# Nanobody recognition of a MoaD/ThiS family protein

## The target and its site

The target is a MoaD/ThiS family protein from a Deltaproteobacteria bacterium; members of this family are typically small sulfur carriers with a ubiquitin-like fold. The sequence shown may be one domain of a longer protein.

Target sequence: MKVLVNFGGLPILFRTLKRKEFEFEFCGCTVRELIDELVSQYGEPFKKAVLDNEGDVDVEIRILHNDTYLMEDRMGTSLEEGDFLAFRGACLG

The binder is a nanobody, a single antibody domain that reaches its target mainly through three loops, CDR1, CDR2 and CDR3.

Starting nanobody: QVQLQESGGGLVQAGGSLRLSCAASGNTDGLLRMGWYRQAPGKEREFVAAININGRTNYADSVKGRFTISRDNAKNTVYLQMNSLKPEDTAVYYCASSGGDYWGQGTQVTVSS

This is the structural model for those sequences.
Amino acid sequence: MKVLVNFGGLPILFRTLKRKEFEFEFCGCTVRELIDELVSQYGEPFKKAVLDNEGDVDVEIRILHNDTYLMEDRMGTSLEEGDFLAFRGACLG
Amino acid sequence: QVQLQESGGGLVQAGGSLRLSCAASGNTDGLLRMGWYRQAPGKEREFVAAININGRTNYADSVKGRFTISRDNAKNTVYLQMNSLKPEDTAVYYCASSGGDYWGQGTQVTVSS
Repeated sequence: MKVLVNFGGLPILFRTLKRKEFEFEFCGCTVRELIDELVSQYGEPFKKAVLDNEGDVDVEIRILHNDTYLMEDRMGTSLEEGDFLAFRGACLG
Repeated sequence: QVQLQESGGGLVQAGGSLRLSCAASGNTDGLLRMGWYRQAPGKEREFVAAININGRTNYADSVKGRFTISRDNAKNTVYLQMNSLKPEDTAVYYCASSGGDYWGQGTQVTVSS
């Protein structure tokens, strides 16, 4: 499926991505599967900037899904074609 | 940098309609999702509607079936068609990028009973 992703407050990650916002295509339907593909394509810089030691999105990074912040079971959240996901780091400009 | 400019607000009787416009100018690359928010006196700003560059839309439950968001990508403009307006829709309406980086100054919508 294809989703829109946005990354804010993550300046080290920006060096790798060069953009804050883009369309991203992946096989799957969950935040976990989206993250797995982002890690596969962008490697250790993405993993270090975004994930904790358990391989989940770091708790200090808020995840906005279609203008609603995810609270519980963030990684297991189901996605639909064309969804918007923003990852908001603690480093607010 | 991006500037967002709202227009189309005003006074209307309950049951009436208004159409809001939001024109984006400047470096509009990366405005993949835009939306409308509103703030009534004494209340927190709340989400109304958003639209992605691919046409996917989302609406707050309070406006579903009455409001329609659309966009003209060639003009970098987003519209909010508001039908069947109620006094509780009275608010300042703000256009914003969904990443939160850019906001318009707002346009007043007043619905009289």

Both chains are numbered sequentially from their first residue, so the nanobody numbers do not follow an antibody scheme.

The site combines strand residues, among them Lys2, Leu4, Glu21, Phe22, Glu23, Phe84 and Arg88, with loop residues such as Asn66, Asp67, Glu81 and Gly82. It therefore offers greasy patches edged by charge, much of it negative. The structures and binding effects described here are plausible, but they are computed, not measured.

## CDR2 beside the acidic loop

Trial 1 combines Gly30→Ser + Asn52→Glu + Arg56→Asn. In the starting nanobody, Gly30 only grazes target Glu21. Asn52 packs against target Leu4, and its side chain hydrogen-bonds to the backbone of Gly82. Arg56 forms salt bridges with target Glu80 and Asp83 and hydrogen-bonds to the backbone of Glu81. The trio is predicted to be strongly deleterious, and the start remains the current lead. The model finds no reliable placement for the new side chains. A likely factor is charge: the changes add an acid and remove a base beside an acidic loop.

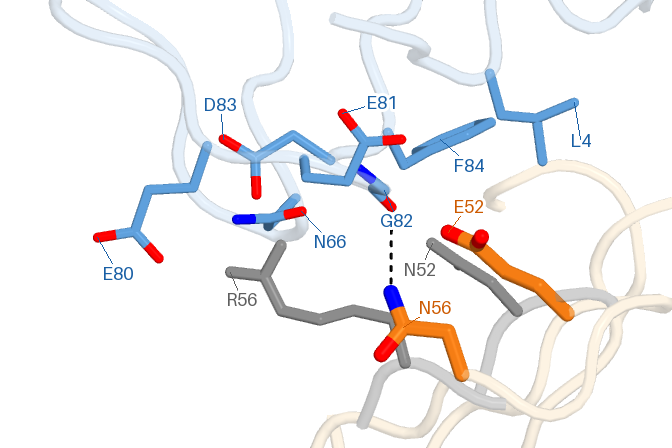
Asn52→Glu and Arg56→Asn, with old side chains in gray, new ones in orange and target residues, including Glu80, Gly82 and Asp83, in blue. The close-ups each come from a single predicted structure, whose polar contacts are dashed; the text counts only contacts that most of the models share.

Trial 2 applies Gly30→Lys + Asn54→Glu + Arg56→Tyr to the start. Gly30 and Asn54 make only slight contact, with target Glu21 and Gly82 respectively, while Arg56 holds the salt bridges and hydrogen bond described above. Predicted binding is improved, and all three substitutions carry forward. Lys30 still just grazes Glu21. Glu54 forms a salt bridge with target Lys2, though it also sits near the like-charged Glu23, and Tyr56 packs on Glu81 and Gly82. Elsewhere, nanobody Arg33 now packs on Leu4, and Asn58 hydrogen-bonds to Asp67. The new pairing with Lys2 may help, but the trial cannot divide the credit.

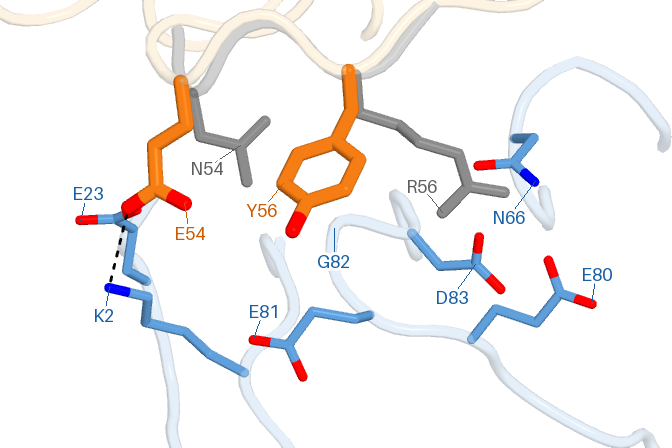
Arg56→Tyr and Asn54→Glu near target Lys2, Glu23, Glu81 and Gly82.

Trial 3 tests Glu54→Asn + Tyr56→Asn + Ser98→Gly. In the current lead, Glu54 pairs with target Lys2, Tyr56 packs on Glu81 and Gly82, and Ser98 in CDR3 packs on Phe84. The combination is computed to be unfavorable, so the lead stands. All three new residues make only light contact. Asn58 gains packing on Asn66 but loses its hydrogen bond to Asp67, and Arg33 no longer packs on Leu4. Smaller, uncharged side chains probably give up both packing and charge pairing.

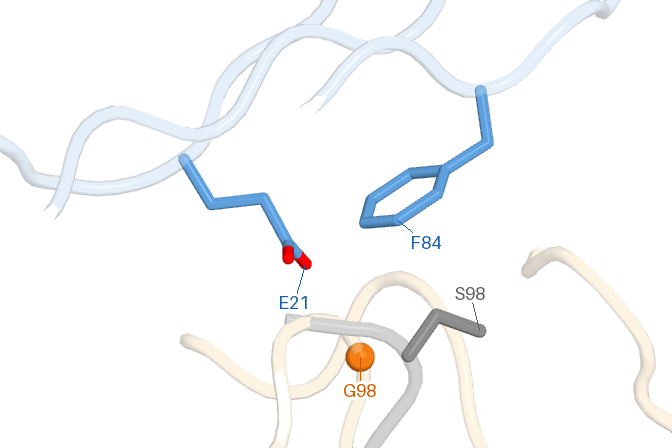
Ser98→Gly beside target Glu21 and Phe84.

## CDR1, position 54 and CDR3

Trial 4 makes one substitution, Leu31→Tyr. Leu31, in CDR1, has only a slight contact with target Glu21. The nanobody is predicted to bind worse, and Leu31 is kept. Tyr31 finds no steady contact with the target. Around it, Arg33 loses its salt bridge with Asp67, Asn52 its hydrogen bond to the Gly82 backbone, and Asn58 its hydrogen bond to Asp67. Asn58 does pack on Asn66, and Asp101 forms a salt bridge with Arg88. The cost may come from these neighboring losses more than from position 31 itself.

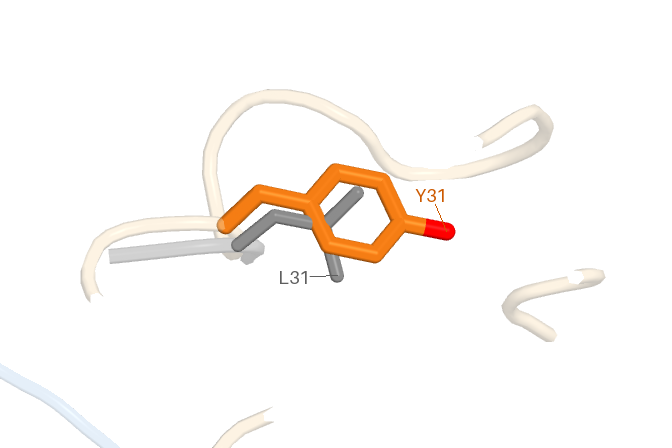
Leu31→Tyr, where no target residue is close enough to be drawn.

Trial 5 is also a single substitution, Glu54→Trp. Glu54 has its salt bridge with target Lys2 and its uneasy proximity to Glu23. The change is predicted to be highly beneficial, and Trp54 joins the current lead. It packs across Lys2, Val3, Leu4, Glu23 and Gly82. Arg33 gains packing on Asn66 and Ile53 on Glu23, while Arg33's packing on Leu4 and Asn58's hydrogen bond to Asp67 disappear. The broad aromatic surface probably outweighs the lost salt bridge, and it removes a negative charge from beside Glu23.

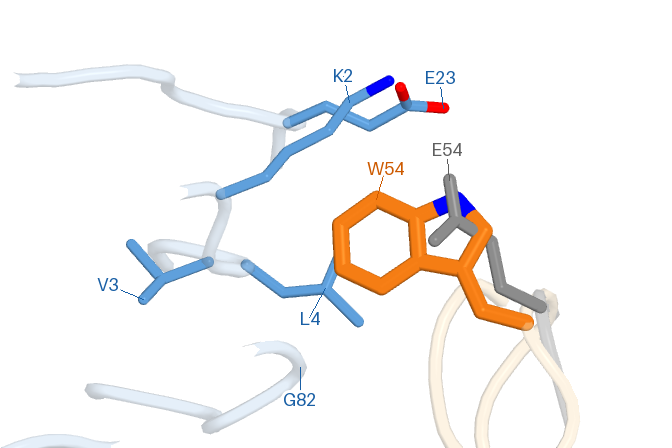
Glu54→Trp over target Lys2, Val3, Leu4, Glu23 and Gly82.

Trial 6 brings together Asn58→His + Ser98→Gly + Gly99→Ala. Asn58 lightly touches target Asn66 and Asp67, Ser98 packs on Phe84, and the backbone of Gly99 hydrogen-bonds to Arg88. Predicted binding is reduced, and none of the three is retained. Two of the newcomers gain contacts: His58 packs on and hydrogen-bonds to Asn66, and Ala99 packs on Phe84 and Arg88. Gly98, however, makes only faint contact. Asp101 hydrogen-bonds to Asn6 but lies near the like-charged Glu21, and Arg33 loses both its packing on Asn66 and its salt bridge with Asp67. Losing that charge pair is a plausible reason for the drop.

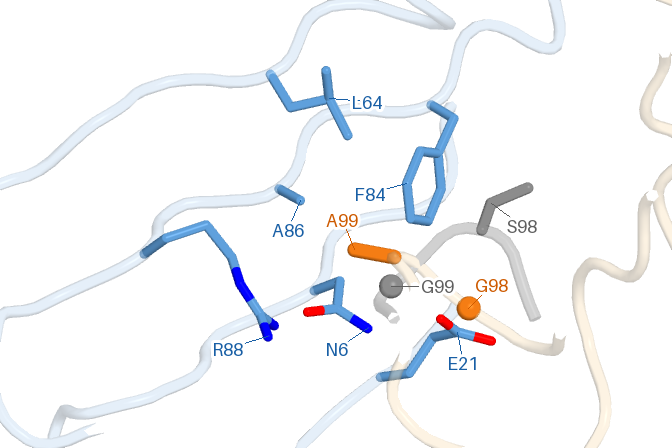
Gly99→Ala and Ser98→Gly near target Asn6, Glu21, Phe84 and Arg88.

Trial 7 sets Leu31→Tyr + Trp54→Glu + Gly99→Ala against the same lead. Leu31 barely meets target Glu21, Trp54 covers its five-residue patch, and Gly99 holds Arg88 through its backbone. The result is computed to be very unfavorable, and the lead is unchanged. Glu54 recovers the salt bridge with Lys2 and packs on Glu23 despite the like charge. Tyr31 has no steady contact, while Ala99 packs on Phe84. Leu32 loses its backbone hydrogen bond to Glu21 and its packing on Phe22. Arg33 trades Asn66 for Leu4, Asn58 packs on Asn66, and Ser98 hydrogen-bonds to Glu21. Losing the aromatic surface at position 54 is the likeliest cause, in keeping with trial 5.

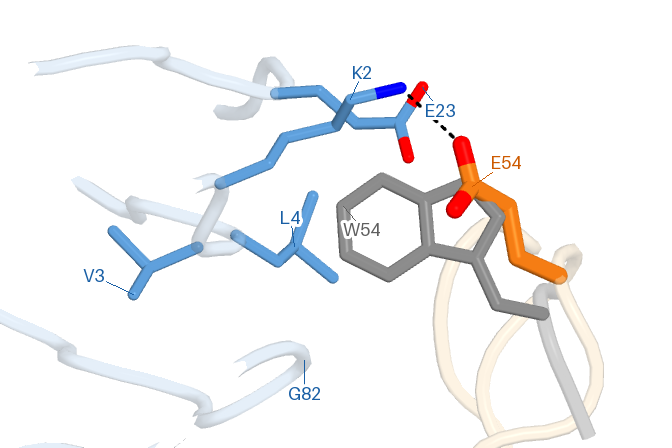
Trp54→Glu beside target Lys2, Val3, Leu4, Glu23 and Gly82.

Trial 8 combines Arg33→Thr + Trp54→Phe + Ser98→Ile. Arg33 packs on target Asn66 and Phe84 and forms a salt bridge with Asp67; Trp54 and Ser98 have the contacts already described. Predicted binding is much reduced, and all three original residues stay. The model offers no trustworthy placement, so the individual effects cannot be read. One probable problem is that threonine has no charge to pair with Asp67.

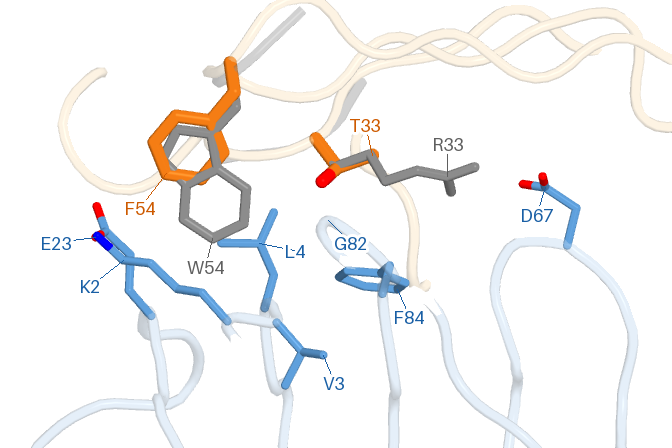
Trp54→Phe and Arg33→Thr laid onto the earlier design's pose, with target Lys2, Leu4, Asp67 and Phe84 among the residues drawn.

## Leu32 and its surroundings

Trial 9 introduces Leu32→Asn + Asn52→Ser + Asp101→Ser. Leu32 packs on target Leu4, Glu21 and Phe22, and its backbone hydrogen-bonds to Glu21. Asn52 packs on Leu4 and bonds to the Gly82 backbone, while Asp101 lightly touches Asn6, Lys20 and Arg88. The set is predicted to be severely deleterious and is dropped. No dependable pose emerges. Polar asparagine is probably a poor substitute for leucine beside Leu4 and Phe22.

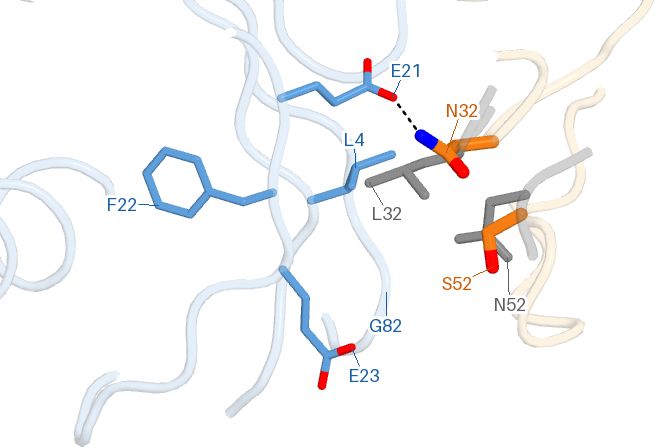
Leu32→Asn and Asn52→Ser near target Leu4, Glu21, Phe22 and Gly82.

Trial 10 tries Lys30→His + Leu32→Gly + Ala50→Gly. Lys30 grazes target Glu21, Leu32 fills its place by Leu4 and Phe22, and Ala50 lightly touches Asp67. The nanobody is predicted to bind far worse, leaving the lead as it was. Gly32 keeps the backbone hydrogen bond to Glu21 but not the packing. His30 still only grazes Glu21, and Gly50 has no steady contact. Ser98 and Asp101 gain hydrogen bonds to Glu21 and Asn6, but Arg33 loses its salt bridge with Asp67, Asn52 its packing on Leu4, and Ile53 its packing on Glu23. With no side chain, glycine cannot replace leucine's greasy contact, which probably contributes.

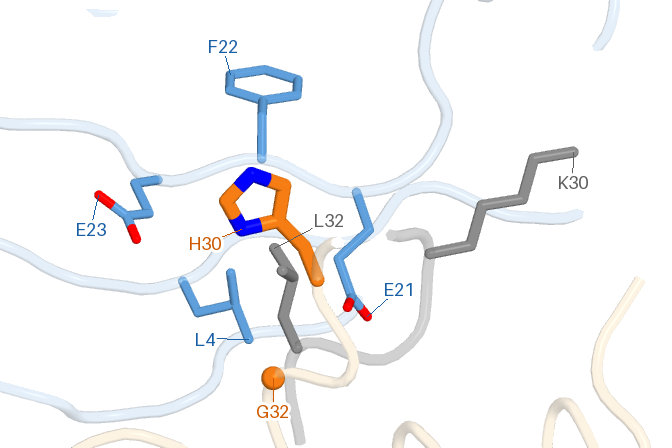
Leu32→Gly and Lys30→His around target Leu4, Glu21, Phe22 and Glu23.

Trial 11 joins Leu31→Ile + Leu32→Asp + Gly99→Leu. The old residues are the lightly placed Leu31, the well-packed Leu32, and Gly99 with its backbone hydrogen bond to target Arg88. This combination is computed to be extremely unfavorable, and nothing from it is kept. The model again cannot settle on a pose. Asp32 would put a negative charge near Glu21 and in greasy surroundings, a likely handicap.

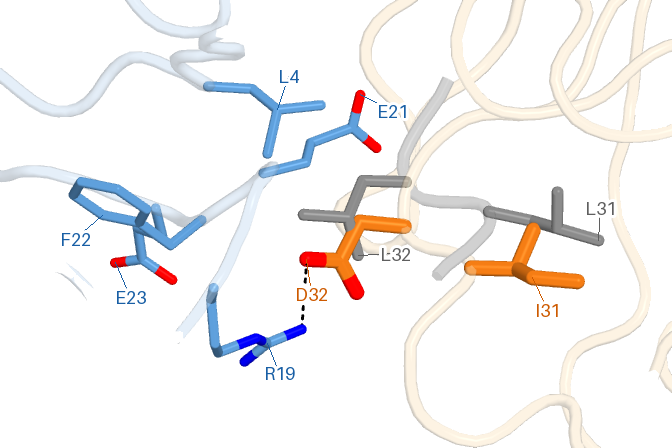
Leu32→Asp and Leu31→Ile near target Leu4, Arg19, Glu21 and Phe22.

## The CDR2 rim: positions 54, 56 and 58

Trial 12 makes Lys30→Ser + Trp54→Asn + Tyr56→Arg. Lys30 grazes target Glu21, Trp54 spans its patch from Lys2 to Gly82, and Tyr56 packs on Glu81 and Gly82. Predicted binding is sharply reduced, so the lead holds. Arg56 regains the salt bridges with Glu80 and Asp83 and the hydrogen bond to the Glu81 backbone, and also packs on Gly82. Ser30 and Asn54 make only slight contact. Asn58 packs on Asn66, and Ser98 and Asp101 gain hydrogen bonds to Glu21 and Asn6, but Ile53 loses Glu23 and Gly99 loses Arg88. The restored charge pairs apparently do not make up for the lost tryptophan surface.

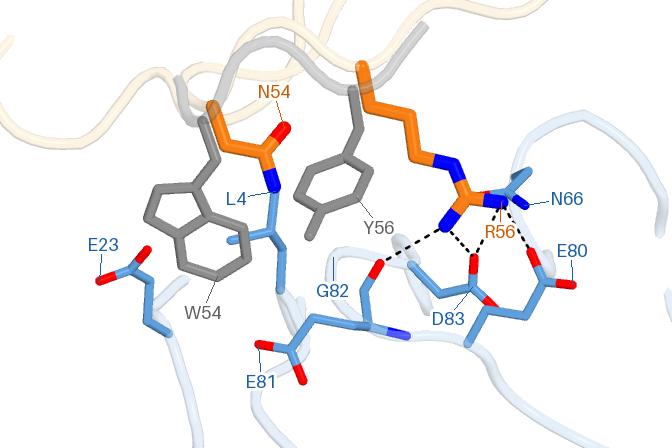
Tyr56→Arg and Trp54→Asn near target Leu4, Glu80, Glu81, Gly82 and Asp83.

Trial 13 differs from trial 12 only at position 56: Lys30→Ser + Trp54→Asn + Tyr56→Asn. The residues replaced, and their contacts, are the same. This version too is predicted to be highly deleterious and is set aside. Ser30, Asn54 and Asn56 all touch the target only lightly, and Ile53 no longer packs on Glu23. Replacing two aromatic side chains with small polar ones probably strips away much of the packing.

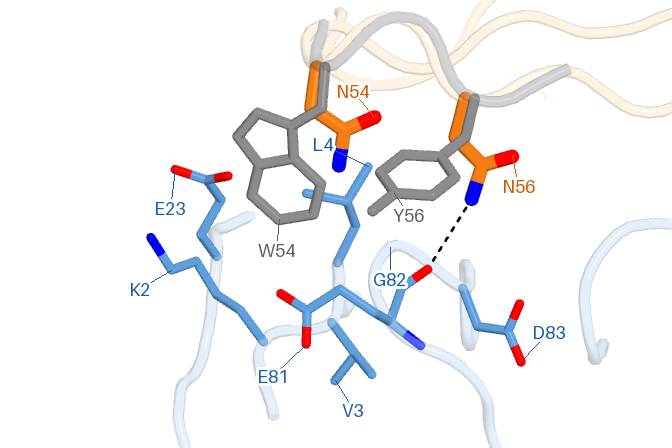
Trp54→Asn and Tyr56→Asn beside target Lys2, Leu4, Glu23, Glu81 and Gly82.

Trial 14 isolates Asn58→His. Asn58 has only light contact with target Asn66 and Asp67. The substitution is predicted to be neutral, and asparagine remains in the lead. His58 packs on Asn66 and hydrogen-bonds to it, yet these visible gains bring no computed benefit; the contacts do not explain why.

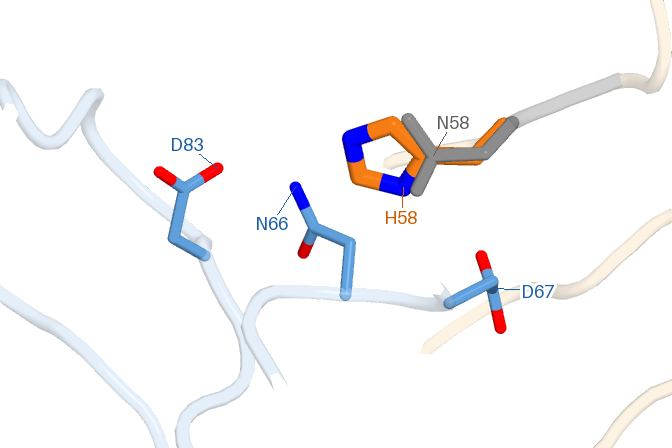
Asn58→His near target Asn66, Asp67 and Asp83.

## The three loops together

Trial 15 combines Leu31→Tyr + Met34→Leu + Gly99→Ala. Leu31 barely reaches target Glu21, Met34 has no steady target contact, and Gly99 hydrogen-bonds to Arg88 through its backbone. The trio is predicted to be beneficial, and all three substitutions enter the current lead. Tyr31 still only brushes Glu21, and Leu34 remains without steady contact. Ala99 gives up the backbone hydrogen bond but packs on Phe84. That small greasy contact may help, although the separate contributions are unresolved.

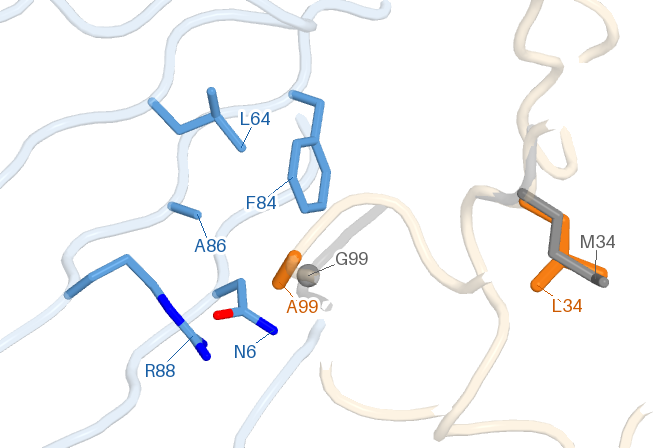
Gly99→Ala and Met34→Leu, with target Asn6, Leu64, Phe84, Ala86 and Arg88.

Trial 16 replaces one residue, Trp54→Ile. Trp54 packs on target Lys2, Val3, Leu4, Glu23 and Gly82. The nanobody is predicted to bind far worse, and tryptophan stays. The new side chain has no confidently modeled position. Isoleucine is greasy too, but it is smaller and not aromatic, so it probably cannot cover the same patch.

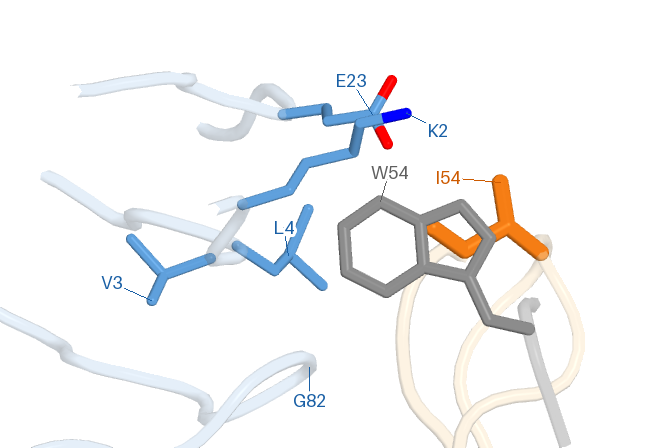
Trp54→Ile near target Lys2, Val3, Leu4, Glu23 and Gly82.

Trial 17 tests Leu32→Tyr + Ala50→Ser + Ile53→Val. Leu32 packs on target Leu4, Glu21 and Phe22, Ala50 lightly touches Asp67, and Ile53 packs on Glu23. The combination is computed to be very unfavorable, and the lead does not change. No reliable pose is available to show what fails. Tyrosine is larger than leucine and carries a polar hydroxyl, so it may fit poorly here.

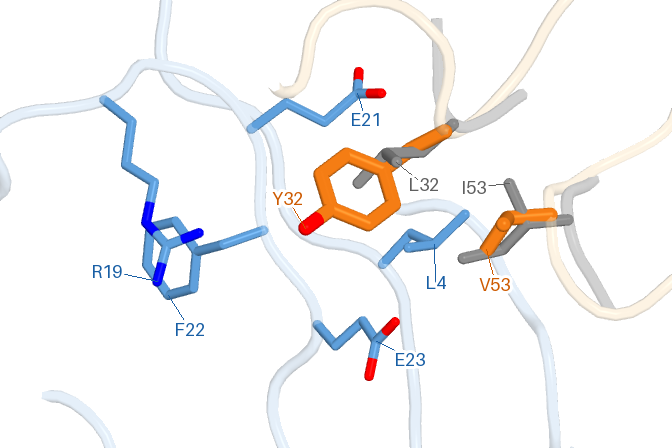
Leu32→Tyr and Ile53→Val near target Leu4, Glu21, Phe22 and Glu23.

## The final design

The overall best is the lead from trial 15. Relative to the start, it carries Gly30→Lys + Leu31→Tyr + Met34→Leu + Asn54→Trp + Arg56→Tyr + Gly99→Ala, and it is predicted to bind far better.

Final nanobody: QVQLQESGGGLVQAGGSLRLSCAASGNTDKYLRLGWYRQAPGKEREFVAAINIWGYTNYADSVKGRFTISRDNAKNTVYLQMNSLKPEDTAVYYCASSAGDYWGQGTQVTVSS

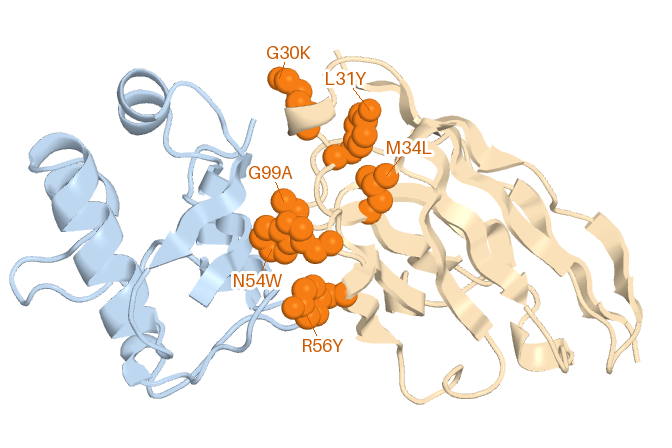
The whole final complex, with the target in pale blue, the nanobody in pale orange and the side chains that differ from the start as orange spheres.

## What this target wants from a binder

The predictions most clearly favor a broad aromatic side chain at nanobody position 54, lying over target Lys2, Val3, Leu4, Glu23 and Gly82. Tryptophan outperforms glutamate and isoleucine in single substitutions. Phenylalanine and asparagine also accompany losses, but only in combinations.

Position 32 appears to need a medium-sized greasy residue against Leu4 and Phe22. Leucine serves there, while asparagine, glycine, aspartate and tyrosine all appear in much weaker sets, though never alone. Arg33 is worth keeping for its charge pair with Asp67, and Asn52 for its reach to the Gly82 backbone; the evidence for both again comes from combinations.

At position 56, tyrosine suits the final design, but its own contribution is not isolated. In CDR3, the predictions lean toward a small residue at 98, with serine preferred over glycine or isoleucine in mixed sets. Alanine at 99 is acceptable in the final setting, though it appears in both better and worse combinations. Position 58 tolerates histidine without gain. Tyrosine at 31 depends on context: unfavorable alone in an earlier lead, it is part of the final improvement.

What to avoid is trading the packing at 54 or 32 for small polar side chains, and, more tentatively, placing new acids near Glu21, Glu23 or the Glu80–Asp83 loop. New contacts alone are no guarantee: several trials gain hydrogen bonds or salt bridges and are still predicted to bind worse.